The starting design was a 63-residue minibinder whose two helices lay against a small, mostly helical patch of a CinA family protein. All structures and binding effects described here were computed, and none were measured.

Target sequence: MHPIVKQENNMNQFSDSVLQDIGSLLLSKQETISVAESVTSGLLQFGISCIKDASKFFQGGITAYNIAQKYAHLKVEPIHALEVNCVSQKVATEMSLEVCERFKSDWGVAVTGYASPVPESDNKTFAYFSISVHGKLVEAGQLNSSKENPADVQHDFAAAIFERLRSTIIAHKSEKV

Starting binder sequence: MLSDEEEAEIERSVLRKFNRFKAVVEEELGPTSRNPAKQRSIERLLRRAKRDMFAQARREARR

Here is the predicted structure of the unmutated complex.
Amino acid sequence: MHPIVKQENNMNQFSDSVLQDIGSLLLSKQETISVAESVTSGLLQFGISCIKDASKFFQGGITAYNIAQKYAHLKVEPIHALEVNCVSQKVATEMSLEVCERFKSDWGVAVTGYASPVPESDNKTFAYFSISVHGKLVEAGQLNSSKENPADVQHDFAAAIFERLRSTIIAHKSEKV
Amino acid sequence: MLSDEEEAEIERSVLRKFNRFKAVVEEELGPTSRNPAKQRSIERLLRRAKRDMFAQARREARR
Repeated sequence: MHPIVKQENNMNQFSDSVLQDIGSLLLSKQETISVAESVTSGLLQFGISCIKDASKFFQGGITAYNIAQKYAHLKVEPIHALEVNCVSQKVATEMSLEVCERFKSDWGVAVTGYASPVPESDNKTFAYFSISVHGKLVEAGQLNSSKENPADVQHDFAAAIFERLRSTIIAHKSEKV
Repeated sequence: MLSDEEEAEIERSVLRKFNRFKAVVEEELGPTSRNPAKQRSIERLLRRAKRDMFAQARREARR
């Protein structure tokens, strides 16, 4: 089968309005963001990089794809990570907090999970994400996808994270009142 | 404030956990026989991890 290149990929695969809202919010707050990925393999970094004026708020990101790299670059605590195969809410939270420190950003977003059914996931797909700002966790959760193709699962995770990031940046302002 | 016995138990527990982590790291990063710089880098990573695990365990023991 010849795969249909169904994209236009970039902004066409993620909601442009969601992404541009994130950019506008960060610019108006004069705040910066970085991301720490595993399962999404650079989709968060790519999506943020497509936002207008991203160089003004996007500090960059890292994909850390095994326990050695999560420990080395993101200081993920290794005993818990071994026990959960690097997939837990706690690992995602540690990644989000440390990526802020590593990139000197205000906001940090992280994700770890399974986009393919494997024995370690009981043949399921899911991921955990965390959003941190100024050294504190402010949003967290588990993501699911009904897609079968791993790349579509990865895309679902990234898209859901962008939705949650927008709403979290909006709500964070409200919590200070 | 830790007794000699408490320190010995921390050492045994941490070394078990560290050796599990070390084995996984060495498997993930692969052979280093033709790359001395890679070998030194992995050794530094593992020394840091061992130090961090001891520090964590001592903090937890002090409550």

Below, residues numbered 63 or lower are the binder's, and higher numbers are the target's. On the binder's first helix, Phe21 sat against the target's Ile67, Tyr71 and Pro78, while Glu28 hydrogen-bonded to the backbone of Ile67 and Ala68. On the second, Leu45, Arg48, Ala49 and Asp52 gathered around Tyr71. Each trial edited the best design so far, called the baseline.

Trial 1 made I42V, Q56V and A57V, at second-helix positions with no steady target contact. With these edits, the predicted association improved, and all three entered the baseline. Val56 now rested against Glu77 and Ile79, Val57 grazed Ile79, and Val42 stayed out of contact. Nonpolar cover for Ile79 may explain the gain, though no edit was tested alone.

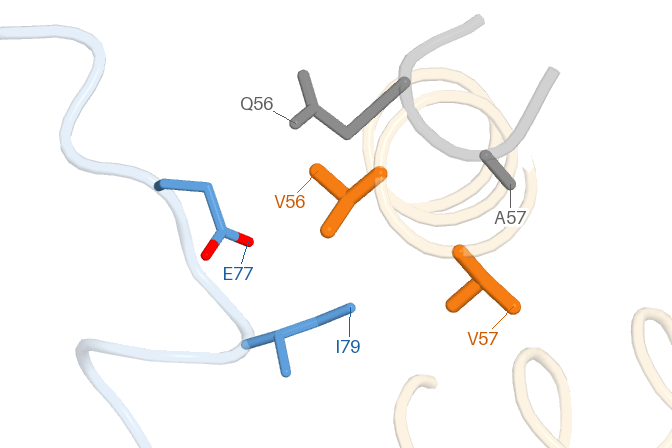
Q56V and A57V near the target's Glu77 and Ile79, with old side chains gray, new ones orange and target residues blue. Only one of the repeated predictions is pictured each time, with dashes for its possible hydrogen bonds; a bond that most other predictions lack is treated as absent in the text.

Trial 2 combined F21M, V24P and V56K. Phe21 had touched Ile67, Tyr71 and Pro78, Val24 had met Leu82, and Val56 had met Glu77 and Ile79. For this binder, predicted association was strongly disfavored relative to the baseline. No reliable bound arrangement emerged. Proline may have disrupted the first helix just as it lost an aromatic contact.

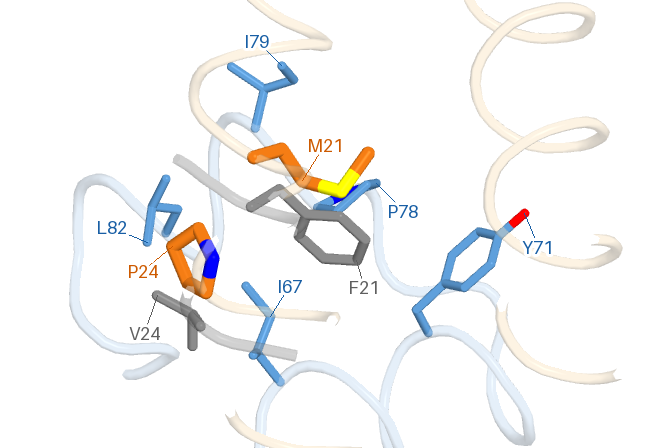
F21M and V24P beside the target's Ile67, Tyr71, Pro78 and Leu82.

Trial 3 introduced R20G, R48H and D52N. Arg20 had leaned on Leu82, Arg48 had hydrogen-bonded to Tyr71 and Ala72, and Asp52 to Tyr71. According to the structural model, the edits greatly decreased binding. The binder's placement became uncertain, perhaps because the polar network around Tyr71 was disturbed.

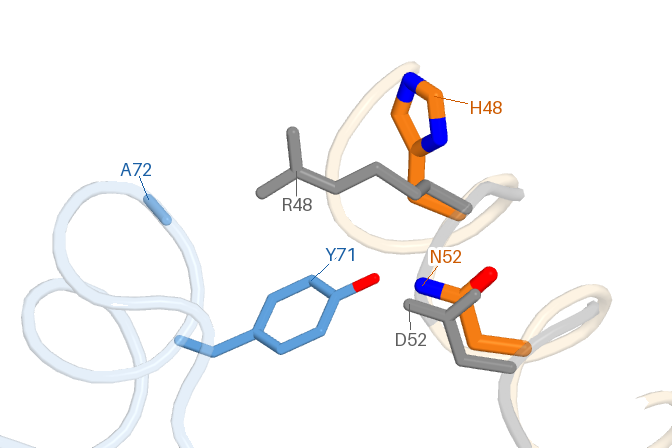
R48H and D52N, overlaid on the earlier pose, by the target's Tyr71 and Ala72.

Trial 4 tried S13D, Q39R and L45M. Only Leu45 had steadily touched the target, at Tyr71 and Ala72. The predicted outcome was an about equally stable complex, so the baseline stayed. Met45 kept only Tyr71, and Arg48 lost hydrogen bonds to Tyr71 and Ala72, suggesting some tolerance here.

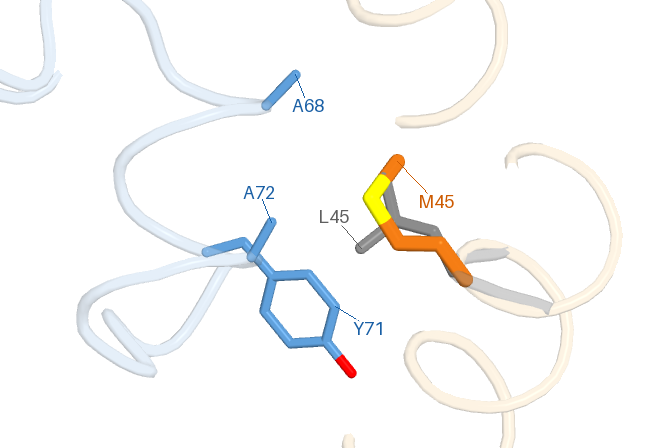
L45M near the target's Ala68, Tyr71 and Ala72.

Trial 5 made V24Q, T32P and V56T. Val24 had touched Leu82 and Val56 both Glu77 and Ile79, while Thr32, in the loop, had no steady partner. With these edits, predicted association seemed to hold, and none was kept. Gln24 shifted to Ile67 and Thr56 retained Glu77, so both positions appeared to accept some polarity.

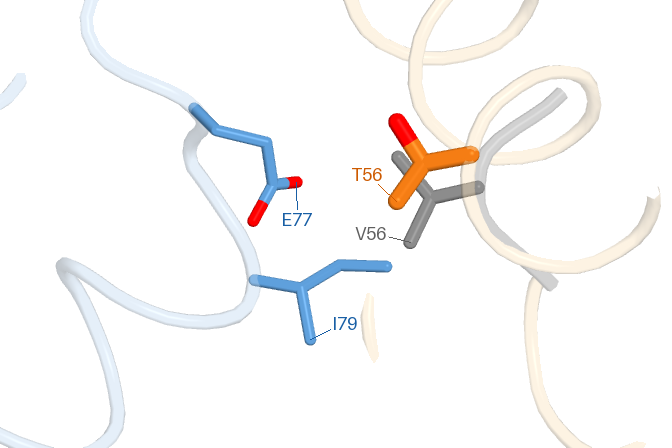
V56T beside the target's Glu77 and Ile79.

Trial 6 brought R20M, F21L, E28H and V56F, altering contacts with Leu82, the Tyr71 surface, the backbone of Ile67 and Ala68, and Ile79, respectively. For the binder carrying them, modelled association fell far below the baseline. It could not be placed with confidence. Losing both the Phe21 ring and the Glu28 carboxylate is a plausible cause.

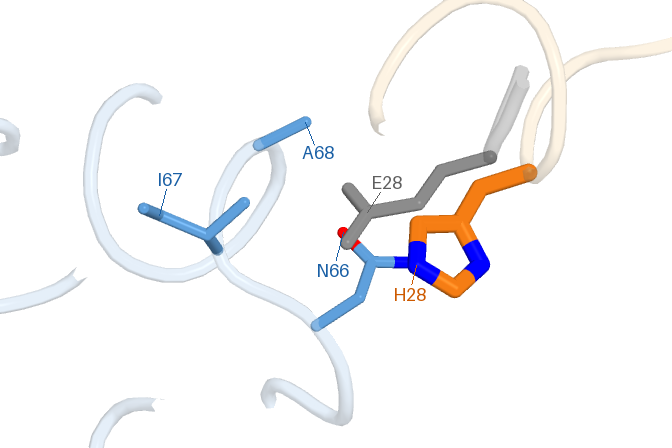
E28H near the target's Asn66, Ile67 and Ala68.

Trial 7 tested R48E, A49L and V57I. Arg48 and Ala49 had both pressed against Tyr71, and Val57 had brushed Ile79. In the model, these edits sharply reduced binding. Leu49 reached Pro78 and Ile57 settled against Ile79, but Glu48 kept only its backbone hydrogen bond to Tyr71. Phe21 also lost Tyr71 and Val24 lost Leu82, hinting that added bulk displaced the first helix.

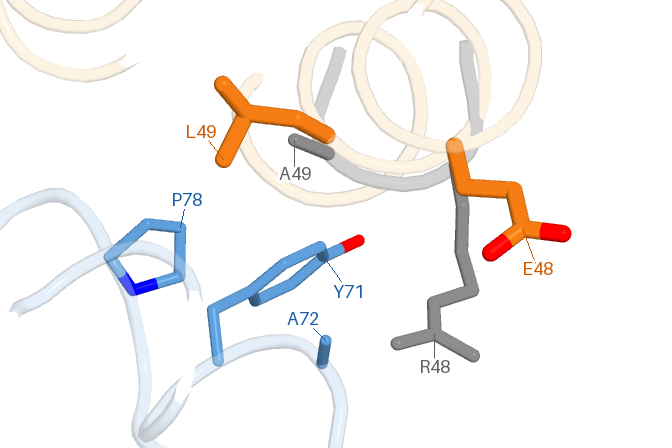
R48E and A49L around the target's Tyr71, Ala72 and Pro78.

Trial 8 combined F21W, T32P, L45M and R63Q. Phe21 had touched Ile67, Tyr71 and Pro78, and Leu45 had touched Tyr71 and Ala72; the other two lacked steady contacts. The predicted outcome was a more stable complex, and all four edits joined the baseline. Trp21 added Leu82 to the old ring's partners, and Glu28 gained packing against Ile67. Meanwhile, Val24 and Leu29 loosened their contacts, and Met45 and Arg48 let go of Ala72. The larger indole plausibly covered this nonpolar surface better, although its contribution was not isolated.

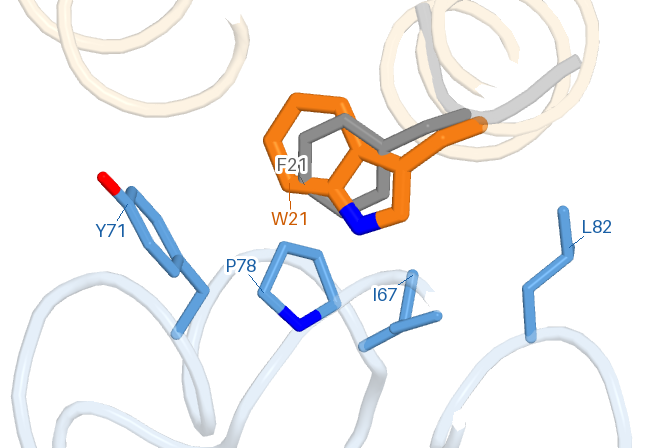
F21W among the target's Ile67, Tyr71, Pro78 and Leu82.

Trial 9 made K17V, E28Q, M45F and M53Q. Lys17 and Met53 had shared Ile79, Glu28 had bonded to the target's backbone, and Met45 had touched Tyr71. With these edits, predicted association deteriorated severely, leaving no dependable pose. Neutralizing Glu28 and making position 53 polar could both have contributed.

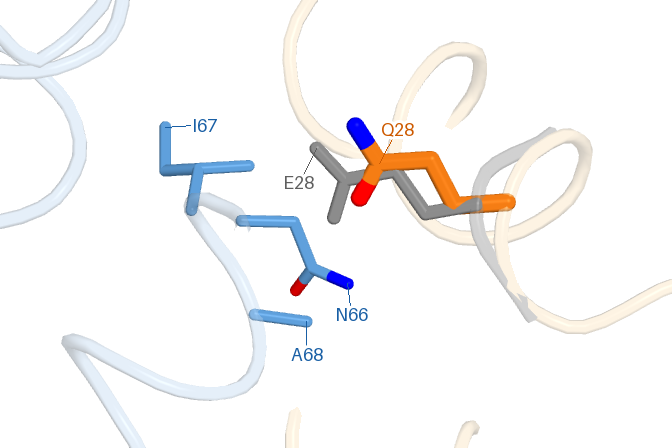
E28Q beside the target's Asn66, Ile67 and Ala68.

Trial 10 applied E28K, R48H and V56I. Glu28 had held the backbone of Ile67 and Ala68, Arg48 had lain against Tyr71, and Val56 against Glu77 and Ile79. This binder's predicted association was disfavored relative to the baseline. Ile56 kept both partners, but His48 no longer packed against Tyr71, and Lys28 touched only Asn66. Lysine cannot accept hydrogen bonds from backbone NH groups, which was probably glutamate's role.

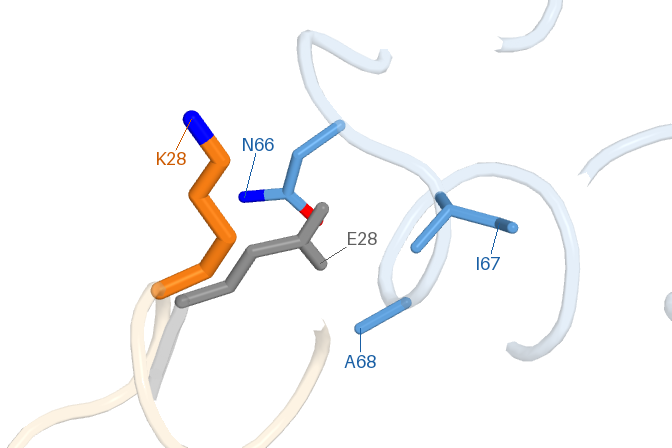
E28K near the target's Asn66, Ile67 and Ala68.

Trial 11 introduced K17H, A49Q and D52F. Lys17 had touched Ile79, while the Ala49 backbone and Asp52 had hydrogen-bonded to Tyr71. According to the model, binding decreased greatly, and no clear pose was found. Phenylalanine cannot replace aspartate's hydrogen bond, and glutamine may have crowded Tyr71.

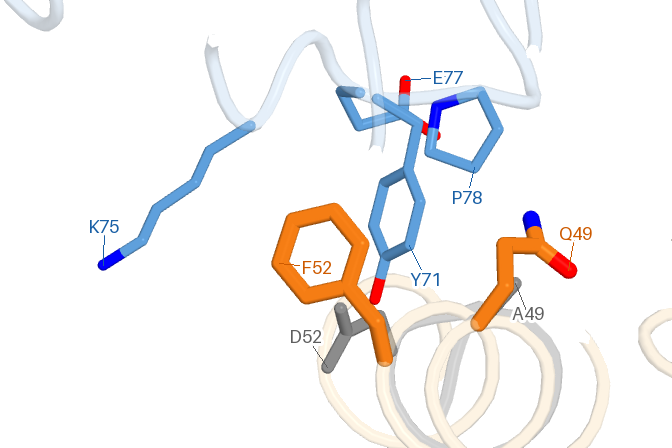
D52F and A49Q by the target's Tyr71, Lys75, Glu77 and Pro78.

Trial 12 tried W21F, V24L and S41D. Trp21 had spanned Ile67, Tyr71, Pro78 and Leu82, Val24 had grazed Ile67 and Leu82, and Ser41 had no steady contact. The computed outcome was a less stable complex. Leu24 met Ile67, while Glu28 lost its packing there. Phe21 kept all of tryptophan's partners, so the contacts explain little, though a smaller ring may bury less surface.

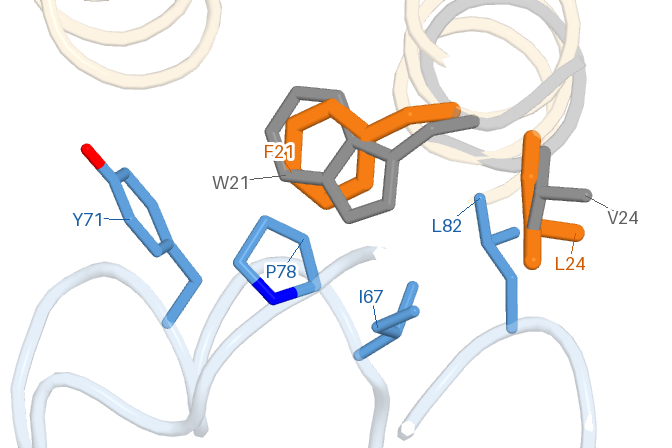
W21F and V24L against the target's Ile67, Tyr71, Pro78 and Leu82.

Trial 13 made K17R, V24H, E28Q and R48Q. Lys17 had met Ile79, Val24 had skimmed Ile67 and Leu82, Glu28 had bonded to the target's backbone, and Arg48 had flanked Tyr71. With these edits, modelled association worsened greatly. Arg17 kept Ile79 and His24 made only glancing contacts, but Gln28 lost the hydrogen bonds and Gln48 the packing. Glutamine is nearly glutamate's shape, so charge may matter at position 28.

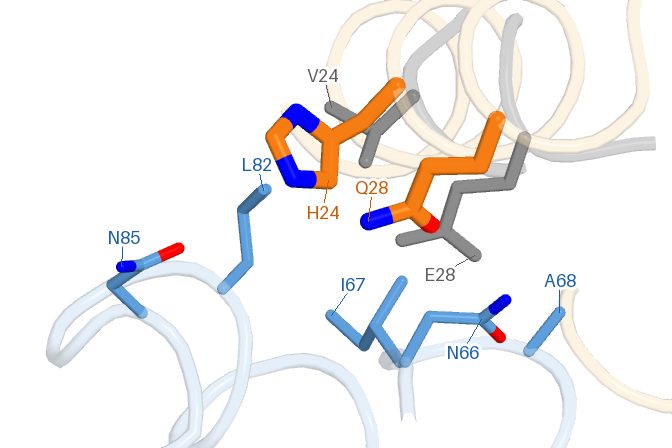
E28Q and V24H near the target's Asn66, Ile67, Ala68, Leu82 and Asn85.

Trial 14 tested K17Y, R20M and A49Y, replacing residues that had touched Ile79, Leu82 and Tyr71, respectively. For this variant, predicted association was heavily disfavored against the baseline. Its position on the target was unresolved, possibly because tyrosine could not fit where alanine had.

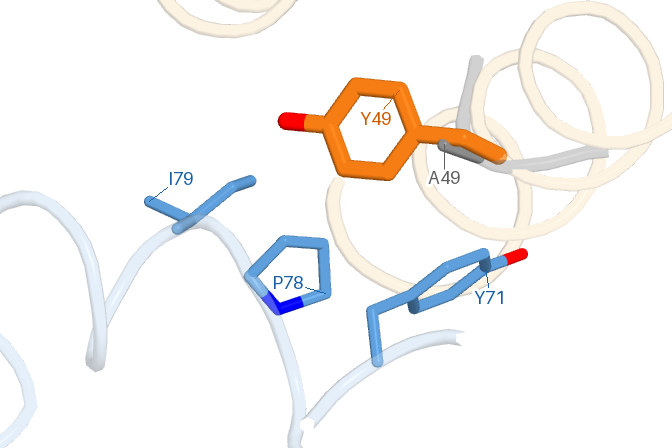
A49Y beside the target's Tyr71, Pro78 and Ile79.

Trial 15 combined R20K, W21F, E28K and M45L. Arg20 and Trp21 had shared Leu82, Glu28 had bonded to Ile67 and Ala68, and Met45 had touched Tyr71. The model predicted much weaker binding. Leu45 regained Ala72 and Val24 met Ile67, but Lys20 only brushed Leu82, Phe21 lost it, and Val25 lost Ala68. Lys28 again lacked the backbone hydrogen bonds. Together, these changes suggest a looser first helix.

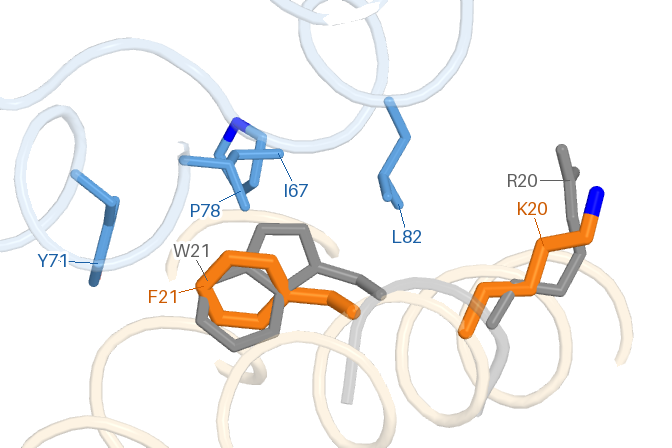
W21F and R20K near the target's Ile67, Tyr71, Pro78 and Leu82.

Trial 16 brought V25I, L29M, M45W and M53A. Val25 and, faintly, Leu29 had touched Ala68, Met45 had met Tyr71, and Met53 had covered Pro78 and Ile79. The predicted outcome was a greatly destabilized complex with no trustworthy pose. The edits may have crowded one end of the interface and hollowed out the other.

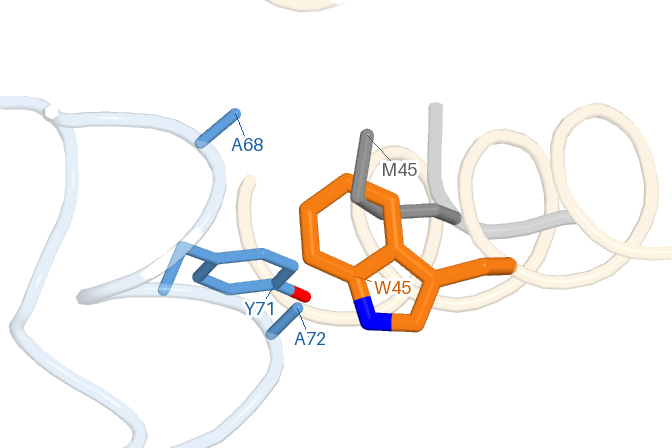
M45W, overlaid on the earlier pose, by the target's Ala68, Tyr71 and Ala72.

Trial 17 made M45Q, R48N and V56M. Met45 and Arg48 had rested on Tyr71, and Val56 on Glu77 and Ile79. With these edits, predicted association deteriorated sharply. Gln45 touched Tyr71 and Ala72 and Met56 kept valine's partners, but Asn48 retained only its backbone hydrogen bond. Asparagine may lack the reach to cover the tyrosine ring.

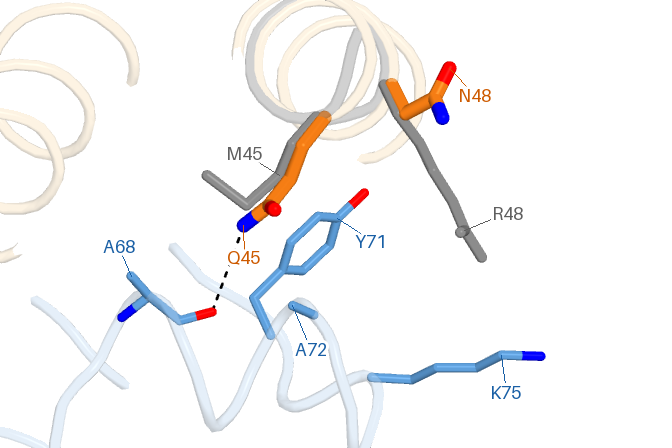
M45Q and R48N near the target's Ala68, Tyr71, Ala72 and Lys75.

Trial 18 applied W21I, E28M and M53L. Trp21 had covered Ile67, Tyr71, Pro78 and Leu82, Glu28 had bonded to the target's backbone, and Met53 had touched Pro78 and Ile79. For this binder, computed association was far less favorable than the baseline's, and its placement was uncertain. Removing the ring and the carboxylate together probably cost too much.

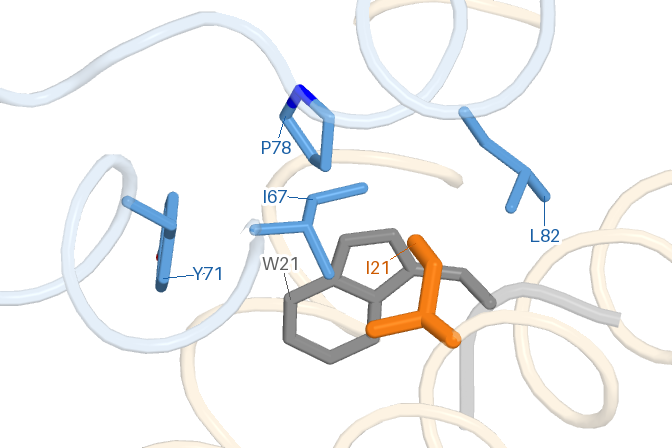
W21I among the target's Ile67, Tyr71, Pro78 and Leu82.

Trial 19 introduced L29R, R48K, A49W and V56G. Leu29 had grazed Ala68 and Gln69, Arg48 and Ala49 had held Tyr71, and Val56 had met Glu77 and Ile79. According to the model, binding dropped steeply, and no convincing pose remained. Tryptophan may have clashed near Tyr71, while glycine left no side chain for Ile79.

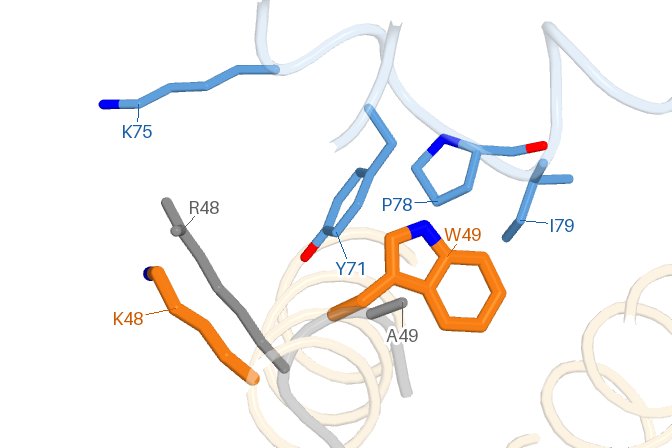
A49W and R48K, overlaid on the earlier pose, by the target's Tyr71, Lys75, Pro78 and Ile79.

The best design overall came from trial 8 and was predicted to bind far better than the start. It carried F21W, T32P, I42V, L45M, Q56V, A57V and R63Q.

Final binder sequence: MLSDEEEAEIERSVLRKFNRWKAVVEEELGPPSRNPAKQRSVERMLRRAKRDMFAVVRREARQ

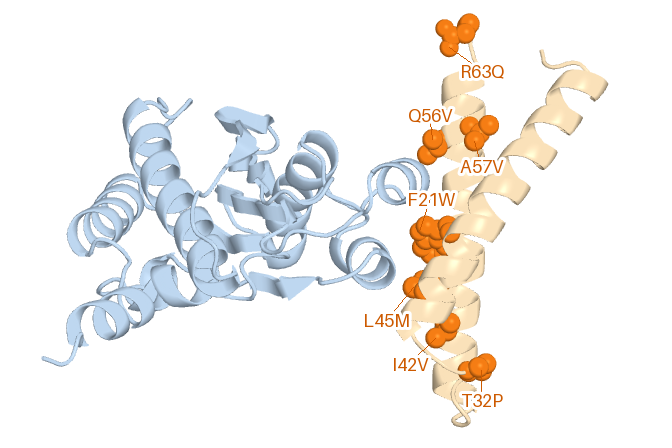
The final complex, with the target pale blue, the binder pale orange and side chains that differ from the start as orange spheres.

Because edits always came in groups, the preferences at individual positions are inferences. On the binder's first helix, the predictions favor a large aromatic at 21, preferably tryptophan, over the target's Ile67, Tyr71, Pro78 and Leu82, and glutamate at 28 for the backbone of Ile67 and Ala68. Lys17, Arg20 and Val25 supply flanking contacts. Around the target's Tyr71, the predictions favor methionine or leucine at 45, arginine at 48, a small alanine at 49 and aspartate at 52. Near Ile79, they favor methionine at 53 and a compact residue such as valine at 56. They argue against losing the ring at 21, replacing Glu28, Arg48 or Asp52, adding bulk at 49, or putting proline in the middle of the first helix.